Fitting a minibinder to an ImmA/IrrE family peptidase

A glutamate with a histidine just before it and another a helical turn later is the landmark of this binding site. It belongs to the HExxH motif typical of zinc peptidases, and the target is an ImmA/IrrE family metallo-endopeptidase from a Bacillota bacterium.

Target sequence: MKNKRLADRRTEDQHLRQLFPDNPHLQKLLAKCTAMQVSLSRSLVPEQWLYHPGRRTIMVWEPDLTEQSLSFLVVILAHELGHAADFDAHPNKRRMIKHLHWASAPPSLEKAAFVRGFRLLMELSIPVSLDDYIMMIEPPMAEKVRAEIEENLLCCLLRPAAGLGKNA

The starting minibinder, 81 residues long: MFFVKFEFSDDDDNDDEKYKEFYLEQLPLMIPELERMLASGEVTREDLIDGRDEFERNPKLRIGASLARVVLYNASKKLLQ

The two are predicted to dock like this:
Amino acid sequence: MKNKRLADRRTEDQHLRQLFPDNPHLQKLLAKCTAMQVSLSRSLVPEQWLYHPGRRTIMVWEPDLTEQSLSFLVVILAHELGHAADFDAHPNKRRMIKHLHWASAPPSLEKAAFVRGFRLLMELSIPVSLDDYIMMIEPPMAEKVRAEIEENLLCCLLRPAAGLGKNA
Amino acid sequence: MFFVKFEFSDDDDNDDEKYKEFYLEQLPLMIPELERMLASGEVTREDLIDGRDEFERNPKLRIGASLARVVLYNASKKLLQ
């Protein structure tokens, strides 16, 4: 029983990966899923993608893979990987989420995923501008995500100049 | 109206099925509420058509979408059939 369930999940992951359009940016993101030990599974809720932290699995609404634009697929996959990165960086967050209702995820959780999703796009050298990325997010969340990303970028530019304090 | 709590179990490998079952419970609750709102004039049929079409064509409504938004979309589709 357990071995059949694992084999079914591996087969489903392989199947879903093959359904993604043949695009180098999506392949980078799928390779990142593998590197982060994140698998894919079919979403059982129509029109919804989500990240399941207990299973380390992105639940994909399969029809989107053929019906949606490449831009949609890049951003939504980066968003769900952003959730994975966020939970990995904050191990206690998974415990706290088990005491909250996932159907109504708090806005701070979604913001973190969007911010980390953009960071993953930059890390992978996928050419999505911040302006284009933000257009894929509803206001006022879009404004909060832009502000945090821009603040993070400014801090990165300033930190190399201020790094001398570490030796004092 | 849709302040319904759902709790995932730590000890159960079928959390996916439990989540699907929760979604399927919310859908029939949303439909009568939308019917009441149509009858009272709080929403119009055109509002439901516009909302359905916007969800289908606008990625910002899909990426990071809550279960509540997905329930509303699917209930609207069913009423508009």

Each round makes one or more swaps in the template, meaning the best design so far. Every structure and binding outcome here is computed, and none has been measured.

Round 1. The D16->P + A68->K variant's affinity is estimated to be higher than the starting design's. In binder helix 1, proline trades a salt bridge to target R55 for packing against it and loses contact with target M59. In helix 3, lysine rests on target A103, which alanine only grazed. Either swap could be responsible, and both enter the template.

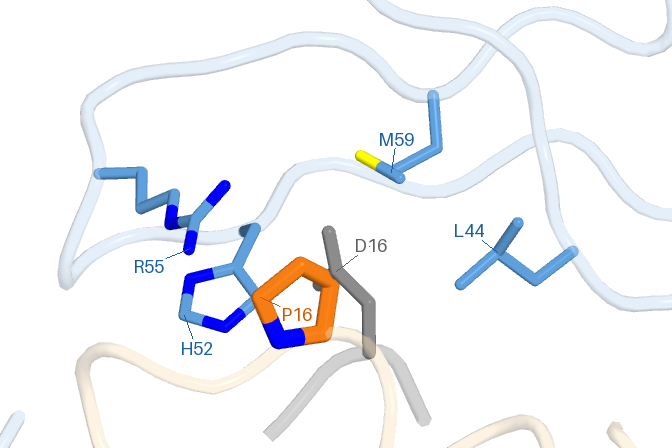
D16->P, with the old side chain in gray, the new one in orange, and target L44, H52, R55 and M59 in blue. In every panel, a dashed line is a polar contact in that particular model; the text follows the consensus of the predictions, so the two can differ.

Round 2. With L61->Y, the modelled bond with the target is stronger than in the template. Both side chains lie against target E138 from the loop before helix 3, so the ring may simply offer a broader surface. Binder F8 also gains contact with target K98, and binder A65 a backbone hydrogen bond to target Q48. The tyrosine stays.

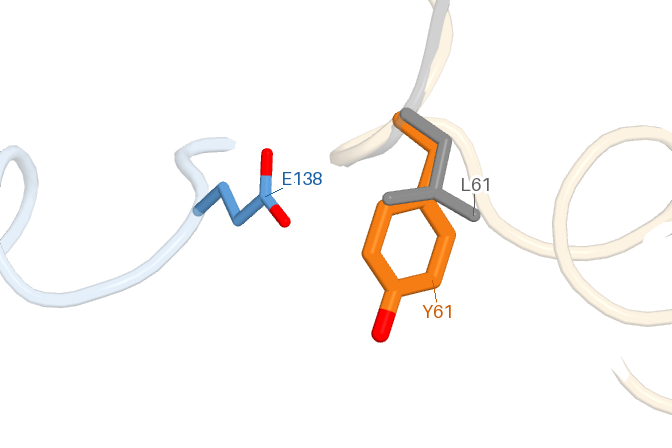
L61->Y beside target E138.

Round 3. E7->K + K60->L is compared with the template, and its predicted binding is far worse. Both are loop positions: E7 only brushed target K98, while K60 lay along target M136, I137 and E138. The variant cannot be placed reliably on the target, so the cause is unclear. Neither swap is kept.

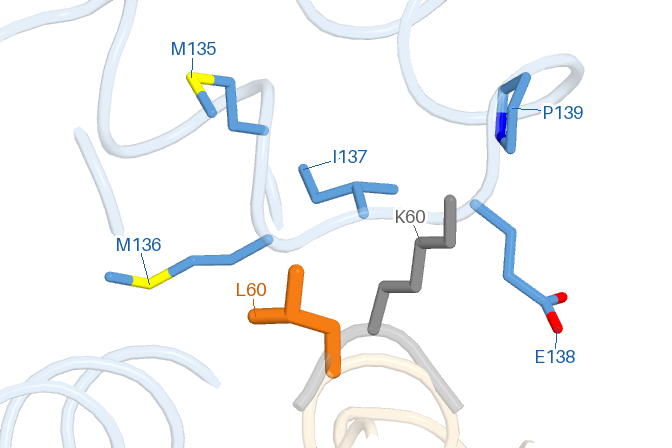
K60->L with the target stretch from M135 to P139.

Round 4. N14->A is predicted to leave an equally good binder. This loop residue hydrogen-bonds to target R55 through its backbone, which alanine does too, probably explaining the tolerance. The template keeps N14.

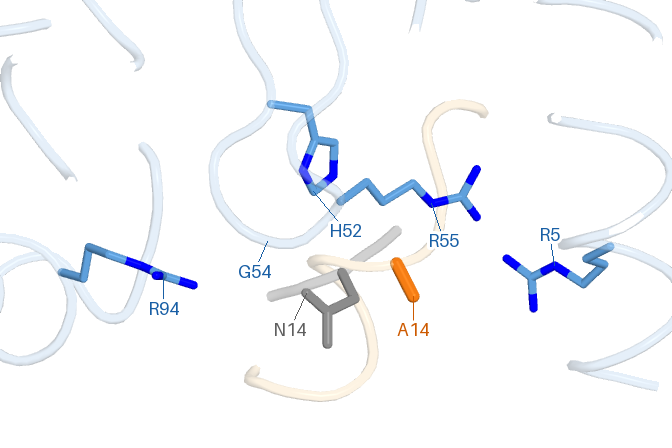
N14->A with target R5, H52, G54, R55 and R94.

Round 5. Next comes Y19->V + Y73->F, and the result is a far looser binder in the prediction. In helix 1, valine keeps target L50 but exchanges H52 for W102. In helix 3, phenylalanine sits on target E47 as tyrosine did. The binder shifts and loses backbone hydrogen bonds to target R55 and Q48. Removing the large ring at position 19 is a plausible cause, though it is not tested alone. Both swaps are dropped.

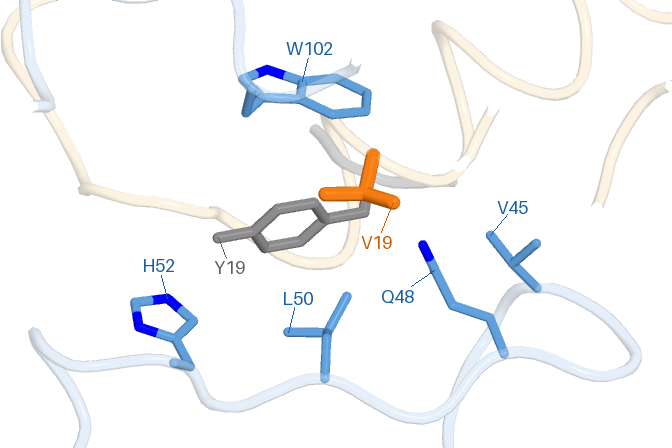
Y19->V among target V45, Q48, L50, H52 and W102.

Round 6. A65->T + K68->M is expected to strongly disfavor complex formation. Loop position 65 loses its backbone hydrogen bond to target Q48, while methionine, like the lysine in this template, only skims target A103. A branched side chain may fit the loop poorly, but the lost charge at 68 could also matter. The template stands.

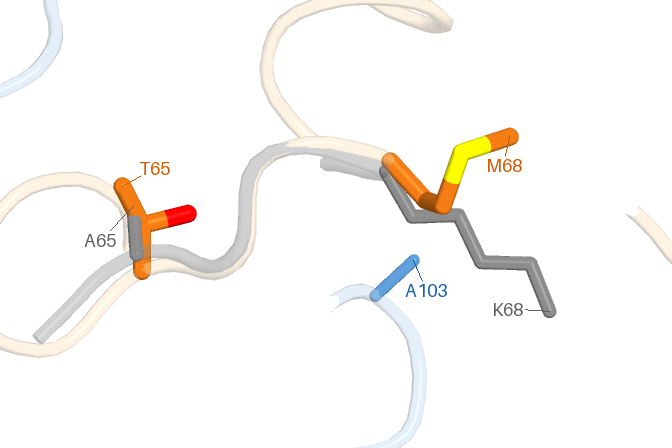
A65->T + K68->M near target A103.

Round 7. The F22->Y + Y23->L variant's affinity is estimated to be far lower than the template's. These helix 1 rings had covered hydrophobic parts of the target, F22 on W102 and Y23 on V45 and P46. Disturbing that fit may be costly, but no dependable model of the new complex emerges to show it. Neither swap carries forward.

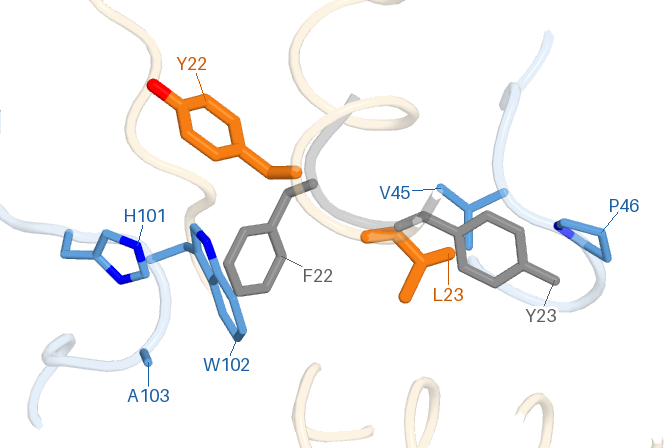
F22->Y + Y23->L with target V45, P46, H101, W102 and A103.

Round 8. In the K5->Y + P28->E variant, the computed bond with the target is stronger. Loop position 5 leaves target H101 and only lightly meets K98 and L100, and position 28 in helix 1 has no lasting contact before or after. The gains appear at the binder's N-terminus: M1 pairs backbones with target Y51, and F2 settles against target H83 and A105. This suggests an indirect benefit that outweighs lost salt bridges to target K98 and R94. Both swaps join the template.

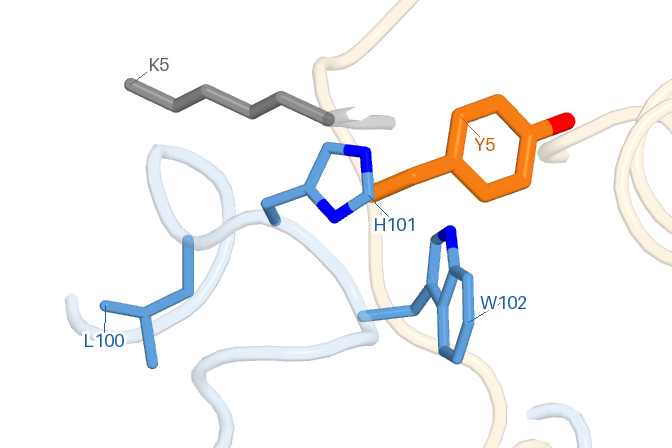
K5->Y near target L100, H101 and W102, with the old binder overlaid on the new pose.

Round 9. P16->A is set against the template, and its predicted binding is equivalent. Alanine touches target L44 in place of R55 and M59, while binder D13 gains a salt bridge to target R5. The proline ring itself seems unnecessary, although the template retains it.

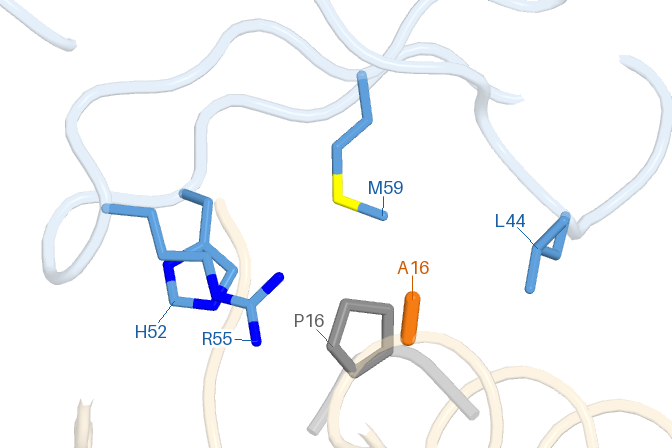
P16->A with target L44, H52, R55 and M59.

Round 10. I63->V leaves predicted binding about where it was. This loop residue occupies a largely hydrophobic target pocket made of F72, V75, I76, H79, F114 and M136. The shorter valine no longer reaches F72 or M136 but keeps the rest, which is apparently enough. Isoleucine remains.

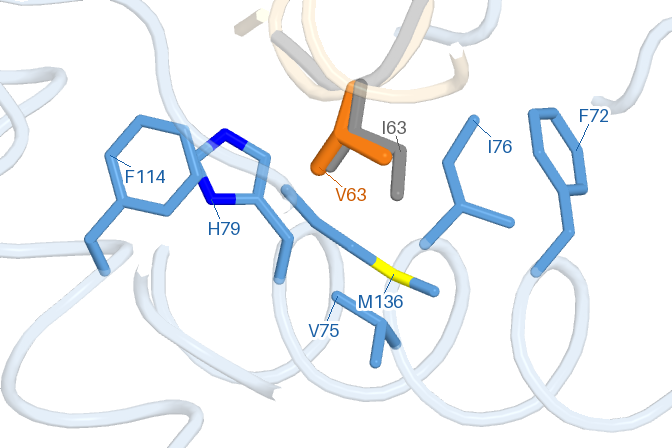
I63->V among target F72, V75, I76, H79, F114 and M136.

Round 11. The candidate is Y23->W + A65->L, and it is modelled as a looser binder. Tryptophan still covers target V45 and P46, and leucine keeps the backbone hydrogen bond to target Q48 while adding packing on E47 and Q48. These local contacts do not explain the drop. The extra bulk may act at a distance, since binder M1 loses its pairing with target Y51 and binder F2 leaves target H83 and F87. The pair is set aside.

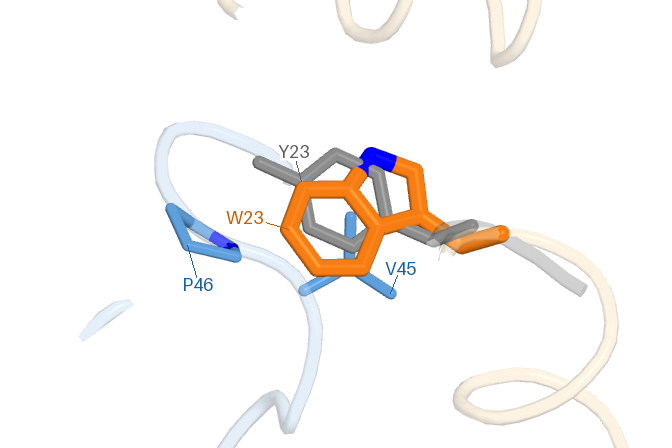
Y23->W against target V45 and P46.

Round 12. S66->T is expected to leave complex formation essentially unaffected. Either residue makes only glancing contact with target Q48, so this loop position probably has room for the added methyl group. Serine stays.

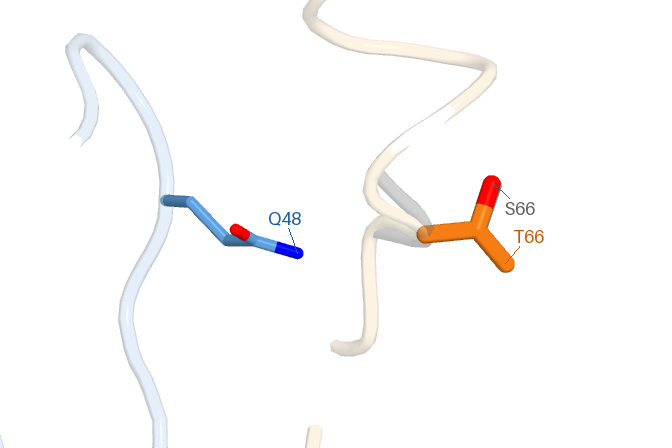
S66->T beside target Q48.

Round 13. The V4->S + K20->Y variant's affinity is estimated to be close to the template's. In the N-terminal loop, serine keeps target W102 but loses L100, and in helix 1 tyrosine rests on target L44 as lysine did. Binder F2 loses target H83 and F87, and binder F3 its backbone pairing with target Y51, so some N-terminal contacts appear dispensable. The template is unchanged.

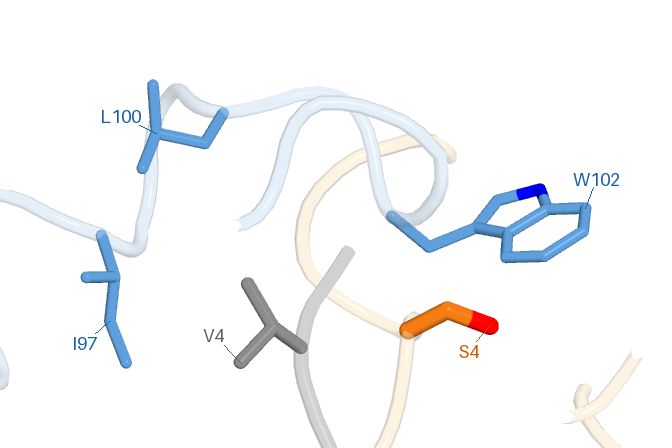
V4->S with target I97, L100 and W102.

Round 14. With F22->L + R69->E, the modelled bond is about as strong as in the template. Leucine holds on to target W102 while giving up H101. In helix 3, a salt bridge to target E138 becomes a meeting of negative charges. That bridge may contribute little, or a new contact between binder Q26 and target W102 may compensate. Neither swap is adopted.

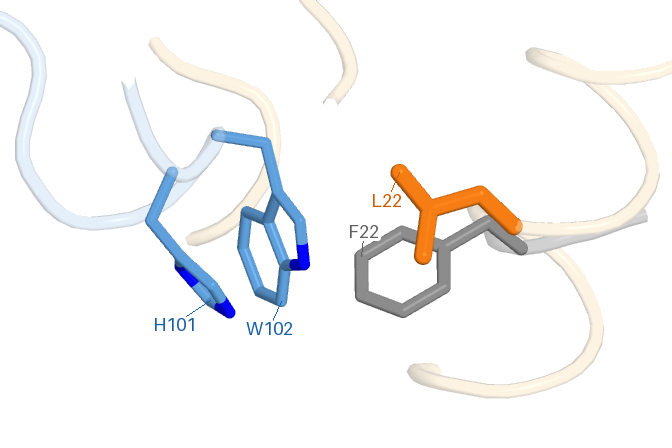
F22->L beside target H101 and W102.

Round 15. D13->G + I63->K is weighed against the template, and its predicted binding is far worse. Glycine removes the loop's salt bridges to target R9 and R55, and lysine brings a charge against target F72, V75, I76 and F114. The binder shifts, and its M1 loses the pairing with target Y51. Burying a charge is a likely penalty, but it cannot be separated from the lost bridges. Both swaps are discarded.

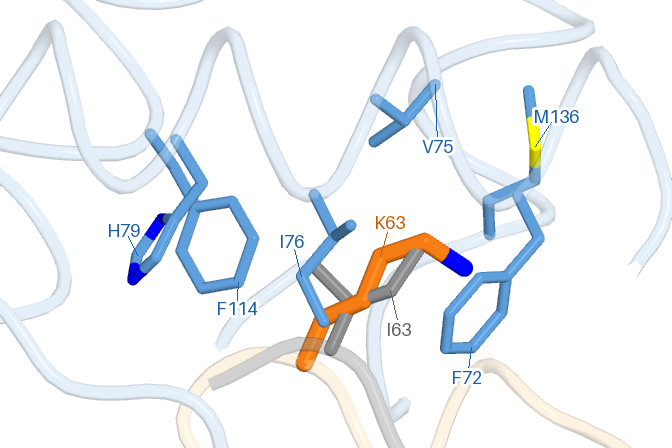
I63->K among target F72, V75, I76, H79, F114 and M136.

The best design overall is the template from round 8, carrying K5->Y + D16->P + P28->E + L61->Y + A68->K. It is predicted to bind far better than the start, with a confidently modelled interface.

Final sequence: MFFVYFEFSDDDDNDPEKYKEFYLEQLELMIPELERMLASGEVTREDLIDGRDEFERNPKYRIGASLKRVVLYNASKKLLQ

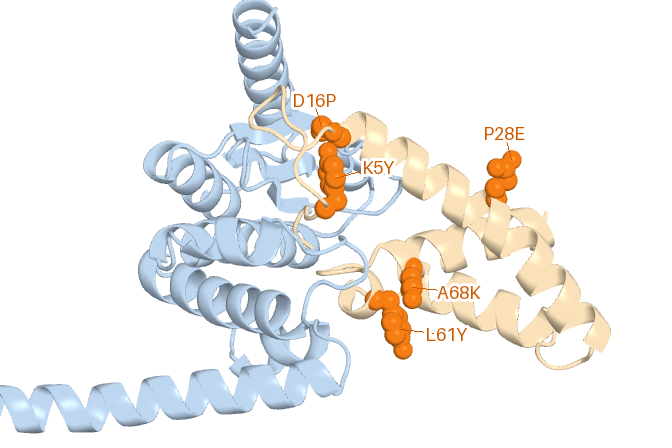
The whole final complex, with the target in pale blue, the binder in pale orange, and side chains that differ from the start as orange spheres.

So what does this target want? In the loop before helix 3, the predictions favor isoleucine or valine at binder position 63 for the hydrophobic pocket, and tyrosine at 61 against target E138, the only gain traced to a single swap. They also favor keeping a small alanine at 65, with its backbone bonded to target Q48. Binder R62 bridges to target D64, though it is never varied.

Along helix 1, the favored design places tyrosines at 19 and 23 over the target surface from V45 to L50, and a hydrophobic residue at 22 on target W102. Position 16 accepts proline or alanine. The binder's N-terminus pairs backbones with target Y51, and its M1 hydrogen-bonds to the landmark glutamate, target E80.

The predictions argue against a charge at binder position 63, shrinking Y19, resizing Y23, enlarging A65, or giving up the contacts of K60 and D13. Each warning comes from a paired swap, so it marks a suspect that still needs testing alone.